A glutamate on one strand of the target, a GCN5-like N-acetyltransferase from Shewanella, lay among aromatic side chains and met the CDR3 loop of the starting nanobody.

Target sequence: MIRKATKADASTVWQIRSQAILRTCSSHYSQEIVSNWSSVPMPDGFADVLVHHGALVFEVQNQLLGFGFVDIEQCRLEALFVSPDCVGKGYGRLIASELLLVAKHAGVKLLTLSSSLNAVKFYQGLGFEAKEETLWVHPLGFEITSVLMAKQLS

Starting nanobody: QVQLQESGGGLVQPGGSLRLSCAASGRTLSAYYVSWFRQAPGKEREFVATALTGGGPPFYADSVQGRFTVSRDNAKNTVYLQMNSLKPEDTAVYYCAIERPWSNTPEPAYWGQGTQVTVSS

Co-folded model of the target and the binder:
Amino acid sequence: MIRKATKADASTVWQIRSQAILRTCSSHYSQEIVSNWSSVPMPDGFADVLVHHGALVFEVQNQLLGFGFVDIEQCRLEALFVSPDCVGKGYGRLIASELLLVAKHAGVKLLTLSSSLNAVKFYQGLGFEAKEETLWVHPLGFEITSVLMAKQLS
Amino acid sequence: QVQLQESGGGLVQPGGSLRLSCAASGRTLSAYYVSWFRQAPGKEREFVATALTGGGPPFYADSVQGRFTVSRDNAKNTVYLQMNSLKPEDTAVYYCAIERPWSNTPEPAYWGQGTQVTVSS
Repeated sequence: MIRKATKADASTVWQIRSQAILRTCSSHYSQEIVSNWSSVPMPDGFADVLVHHGALVFEVQNQLLGFGFVDIEQCRLEALFVSPDCVGKGYGRLIASELLLVAKHAGVKLLTLSSSLNAVKFYQGLGFEAKEETLWVHPLGFEITSVLMAKQLS
Repeated sequence: QVQLQESGGGLVQPGGSLRLSCAASGRTLSAYYVSWFRQAPGKEREFVATALTGGGPPFYADSVQGRFTVSRDNAKNTVYLQMNSLKPEDTAVYYCAIERPWSNTPEPAYWGQGTQVTVSS
């Protein structure tokens, strides 16, 4: 079941983010990068960010299995993560499809995102096109290579 | 609507000090990394410092290490850049910007308007 996130969900969805990075990105990133990236602490105001953007969570039997949100003002898919225990069950596609509908109904014409290297094919399957590779020197002292992608919604 | 407003710039003699402020409306700064950048005339914008969330150690450019200090006041939704031992080469427009800790994008989410700092005899 997909529902809107509440502030109480914040720590759980941050843990889903951290576990997804830790357990699913190792195929395309060094262990040092994956360890540092997954260990980024939850920001103090993250709960407010979730509610402000109307983040969606996927819940089964009182377990959160994934989440994501769109920044409508910036026309950007900001986050999409699924519990690594549930990879390959189509839950990521389910959450993403709902977020695309949210963006389309809000009038977004071109939706962009920054994909991790391991997720590029997943987003291509949703109709996103890769535009360019980018490098972020993270403030905590590690580098993340990502792919800027875009999808026309109208 | 996020707005970032820098203040505290001005004219100062070499060796002097200034404190810049970056105040936000429309978003809670404690959710974001806050970075300072500067741009001297005819030069590209360059990184100065980052205030992380949760009290983590700040990150500084080599050219300002030991002279500049970032700090936060979450009650005022404001980040500061304390600039000591100022040199003529610190003359620039200083900008604050916010970055998303949950993201992997290199680009800051929002930028301020800038405040001028001039260091001259």

All structures and binding outcomes here were computed, and none came from an experiment. Numbering runs sequentially along each chain, not by an antibody scheme. Substitutions are in the binder, and the residues they touch are the target's.

## Variant 1

The substitutions were Y to I at position 32, Y to L at 33, R to N at 100 and T to Q at 105. Binder Y33 had rested on H138 and P139, and R100 had paired with that glutamate, E78, while the other two made only light contact. The variant was predicted to bind far less strongly than the starting design. No reliable pose emerged; losing the salt bridge may have contributed.

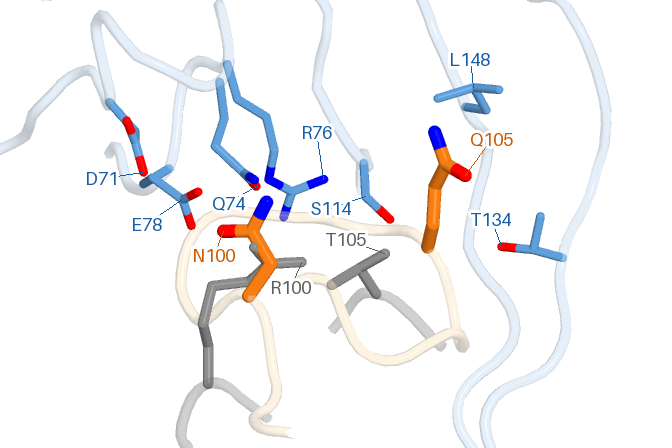
Substitutions at 100 and 105 overlaid on the earlier pose near target R76, E78 and S114, with old side chains gray, new ones orange and target residues blue. The close-ups each come from a single predicted structure, whose polar contacts are dashed; the text follows the consensus of the predictions, so the two can differ.

## Variant 2

G to S at position 56 changed a CDR2 residue with no steady contact. With it in place, predicted binding rose, making this the best design so far. The serine only grazed P41 and L140, so it may have acted by restraining a glycine-rich loop.

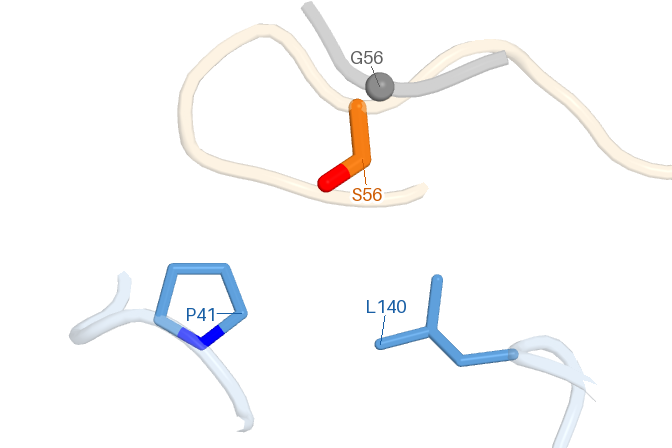
G to S at 56, beside target P41 and L140.

## Variant 3

A to Y at position 31 came with E to R at 107. The alanine had lain against G45, and the glutamate had no regular partner. The pair was expected to be very detrimental to binding relative to the best design so far. Without a dependable pose, neither substitution could be blamed.

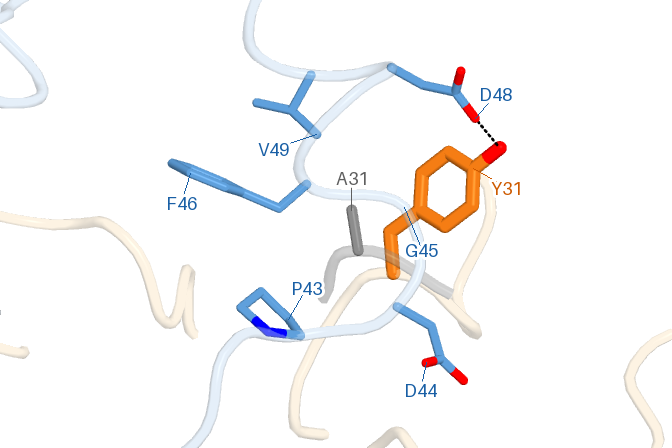
A to Y at 31, near target G45, D48 and V49.

## Variant 4

G to S at position 54 accompanied T to V at 105. The glycine had brushed D44, and the threonine had leaned on S114. This binder showed a predicted gain in affinity and became the best design so far.

The pose shifted. Binder S54 hydrogen-bonded to D44, V105 nestled among W37, S114, S116, I144 and S146, and Y33 moved to V40 and P41. Both the added hydrogen bonding and a nonpolar side chain beside W37 and I144 plausibly helped.

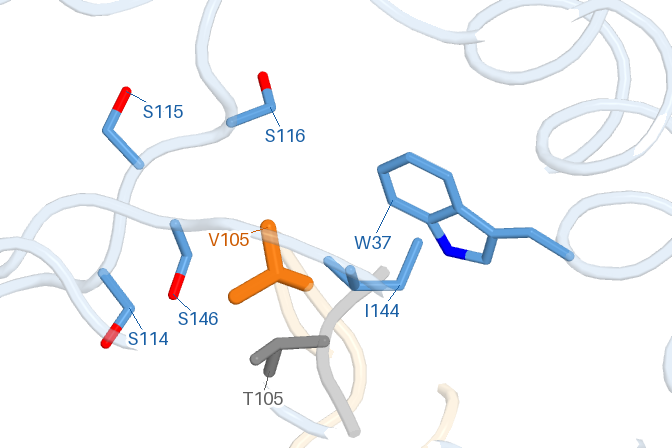
T to V at 105 near target W37, S114 and I144, with the old binder overlaid on the new pose.

## Variant 5

The substitutions were T to V at position 50, W to L at 102, V to Q at 105 and P to I at 106. Binder T50 had touched P139, W102 had lain against F46, V49 and F69, and V105 and P106 had shared W37 and I144. Modelled affinity fell sharply. No trustworthy pose was found, but a smaller residue at 102 and a polar one at 105 could both have undermined hydrophobic packing.

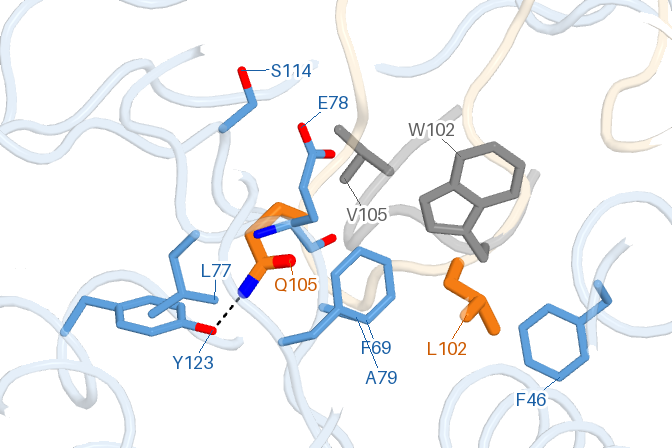
Substitutions at 102 and 105, near target F46, F69 and S114.

## Variant 6

This variant combined S to A at positions 30 and 56, F to L at 59 and N to D at 104. Binder S30 had bonded to the D44 and G45 backbone, S56 had grazed P41, and F59 had covered P139 and L140. Binder N104 had hydrogen-bonded to Y123 and the backbone of E78, L80 and S114. The predicted hold on the target loosened greatly.

Most contacts survived, but position 30 lost its bond to D44 and position 104 its bond to S114. Unlike asparagine, a charged aspartate cannot donate a side-chain hydrogen bond, which may have mattered.

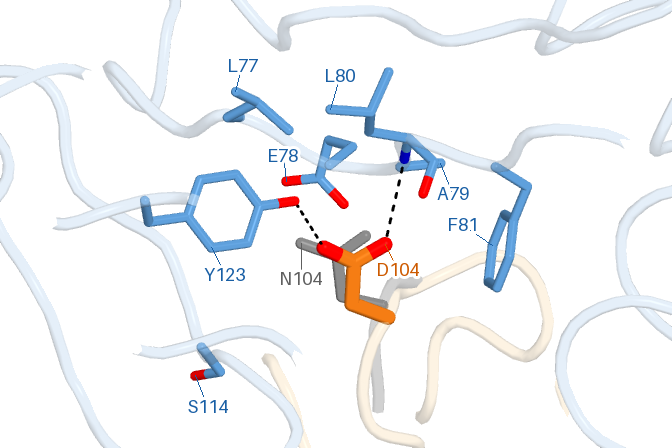
N to D at 104, among target E78, L80, S114 and Y123.

## Variant 7

S to V at position 30 and S to K at 54 replaced two residues that hydrogen-bonded to D44. The variant was predicted to bind less strongly than the best design so far. The valine merely rested on D44, and the lysine hardly reached it despite the opposite charge, suggesting that short-range hydrogen bonds suited this loop better.

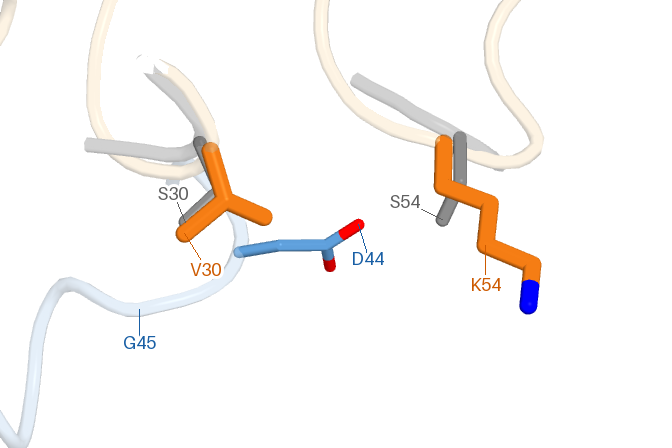
Substitutions at 30 and 54, beside target D44 and G45.

## Variant 8

The substitutions were S to H at position 30, Y to F at 33, P to I at 106 and E to H at 107. Binder S30 had held the D44 and G45 backbone, Y33 had bonded to the P41 backbone, P106 had touched W37, H138 and I144, and E107 had paired with R76. With these changes, computed binding fell steeply.

The hydrogen bonds at 30 and 33 and the salt bridge disappeared, and the isoleucine left W37 and I144. New contacts with W136 apparently did not compensate.

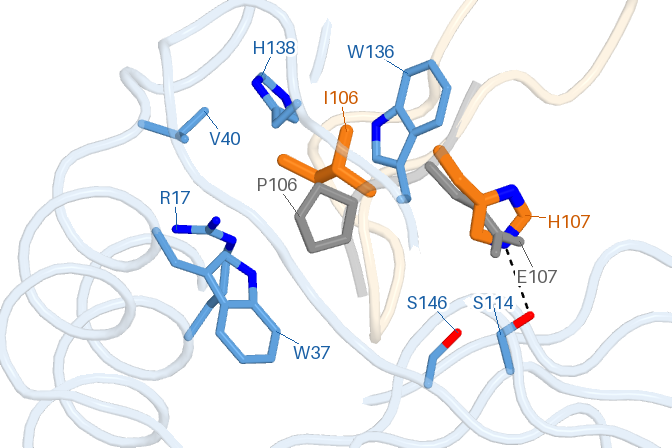
Substitutions at 106 and 107, near target W37, W136 and H138.

## Variant 9

A to G at position 31 came with P to R at 101. The alanine had touched G45, and the proline had sat against W14 and P43, its backbone bonded to R17. The pair was expected to harm binding severely. The glycine made only faint contact, and the arginine lay on V40 and P43, losing W14 and R17. Both changes may have made the loops too flexible.

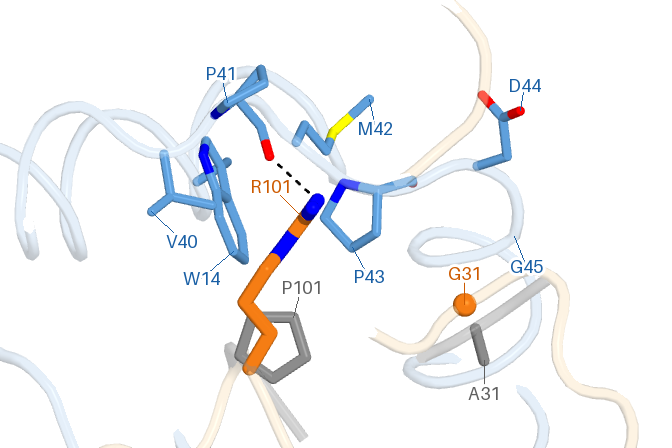
Substitutions at 31 and 101, near target W14, P43 and G45.

## Variant 10

The substitutions were S to N at position 30, Y to R at 32, V to I at 105 and P to L at 108. The old residues had respectively bonded to D44 and G45, grazed P43, filled the niche by W37 and touched W136. This binder showed a large predicted loss of affinity.

Positions 105 and 108 kept their partners. Binder N30 lost the backbone bonds, however, and R32 settled on P41 while Y33 left it, so CDR1 was the likelier cause.

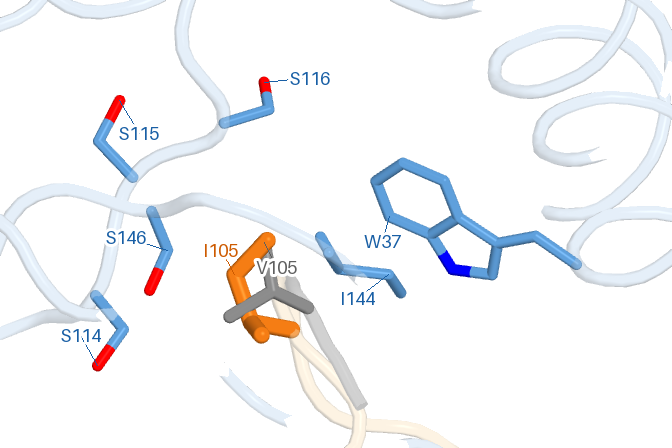
V to I at 105, among target W37, S115 and I144.

## Variant 11

R to S at position 100 replaced an arginine that formed a salt bridge with E78 while lying near the like-charged R76. Computed affinity decreased. The serine still hydrogen-bonded to E78, but CDR1 lost bonds to G45 and P41. The salt bridge seemed worth more than any relief from repulsion.

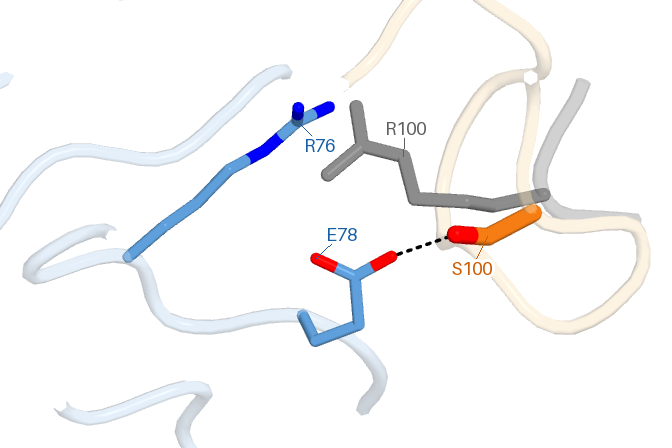
R to S at 100, beside target R76 and E78.

## Variant 12

This variant combined A to Y at position 31, G to S at 55, E to R at 107 and Y to V at 110. Binder A31 had touched G45, G55 had no steady partner, E107 had engaged R76 and S114, and Y110 had bonded to Q74. The predicted hold tightened, and this became the best design so far.

The new tyrosine spread across G45, D48 and V49, a plausible source of the gain, since the other three made little or no contact. The substitutions at 31 and 107 had fared badly in variant 3, so their effect apparently depended on the accompanying residues or the shifted pose.

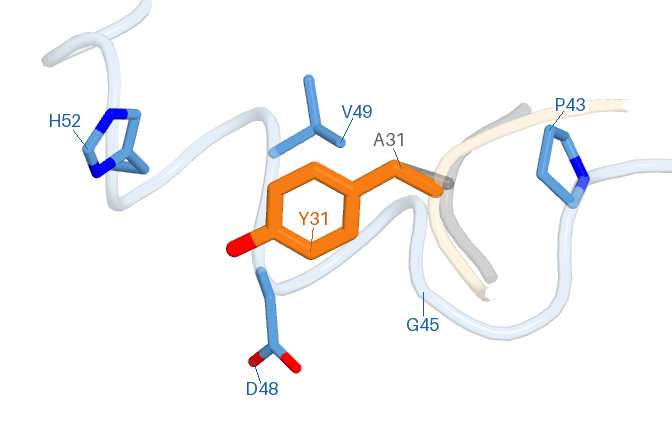
A to Y at 31, against target G45, D48 and V49.

## Variant 13

The substitutions were Y to S at position 33, S to Q at 35, R to Y at 100 and P to T at 106. The old residues had respectively held V40 and P41, grazed P139, paired with E78, and touched W37, W136, H138 and I144. The variant was predicted to bind much less strongly. No credible pose remained, perhaps because several anchors changed at once.

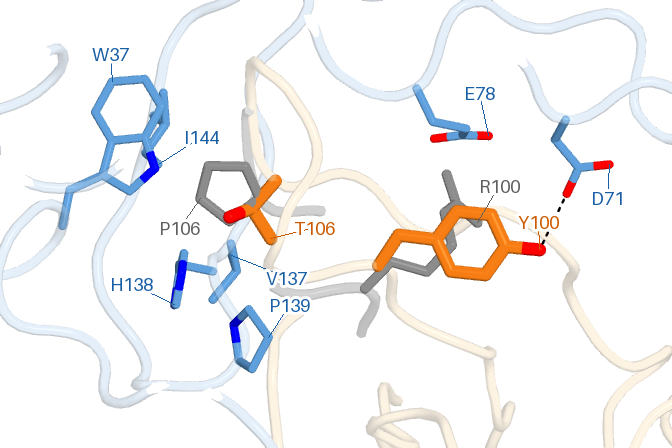
Substitutions at 100 and 106, near target E78, W37 and H138.

## Variant 14

This variant carried Y to V at position 31, T to I at 50, F to Y at 59 and N to W at 104. Binder Y31 had covered G45, D48 and V49, T50 and F59 had met P139, and N104 had bonded to E78, L80, S114 and Y123. With these changes, modelled binding fell.

The tryptophan reached I21, C25, W37, F81 and S116 but gave up the asparagine's bonds, possibly a poor trade. Position 31 also lost D48, and position 59 lost P139.

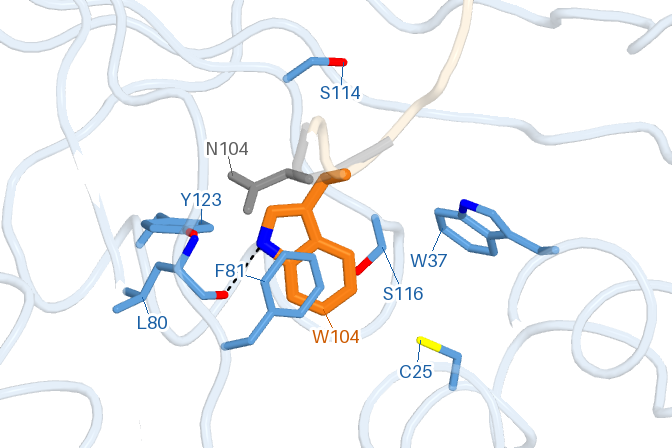
N to W at 104, near target C25, W37 and F81.

## Variant 15

S to Q at position 56 lengthened a side chain that had only brushed P41. It was expected to be highly detrimental to binding. The glutamine settled on P41 while binder L52 and T53 lost their contact with it, suggesting that the longer chain crowded them out.

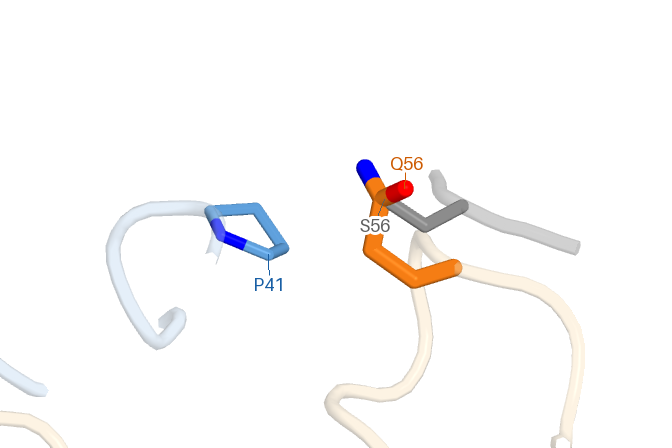
S to Q at 56, beside target P41.

## Variant 16

Y to S at position 33 and L to Y at 52 replaced two residues resting on P41. Compared with the best design so far, this binder showed a large predicted loss of affinity. The serine made no steady contact and the tyrosine only skimmed L140. Binder T53 also left P41, so losing the grip on that proline was the likely cause.

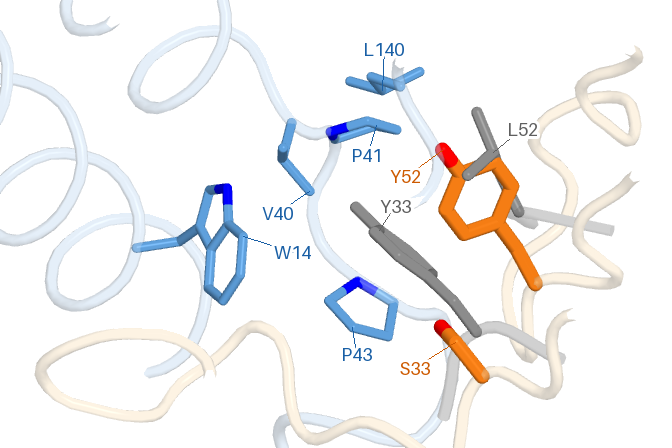
Substitutions at 33 and 52, near target V40, P41 and L140.

## What the predictions favored

The best design overall was variant 12, which also carried the substitutions from variants 2 and 4. It had a confidently modelled interface and was predicted to bind far better than the start.

Final nanobody: QVQLQESGGGLVQPGGSLRLSCAASGRTLSYYYVSWFRQAPGKEREFVATALTSSSPPFYADSVQGRFTVSRDNAKNTVYLQMNSLKPEDTAVYYCAIERPWSNVPRPAVWGQGTQVTVSS

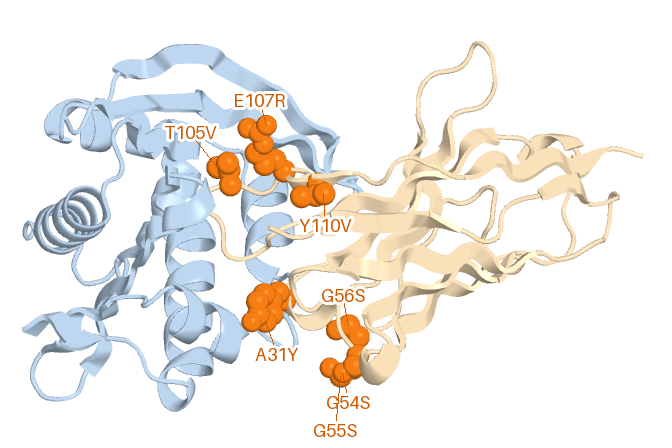
The final complex, with the target pale blue, the binder pale orange and side chains differing from the start as orange spheres.

In CDR3, the predictions favored arginine at 100 against target E78, tryptophan at 102 against F46, V49 and F69, and asparagine at 104 bonding to the strand backbone and Y123. They also favored valine at 105 beside W37 and I144, and prolines at 101 and 106.

Along target residues 40 to 49, they favored tyrosines at binder positions 31 and 33, leucine at 52, and serines at 30, 54 and 56. Only positions 56 and 100 were changed alone, so the other preferences were less certain.

The changes to avoid were a long side chain at 56, loss of the salt bridge to E78, and anything that pulled the binder off P41 or the D44–G45 backbone, as happened repeatedly in variants predicted to bind more weakly.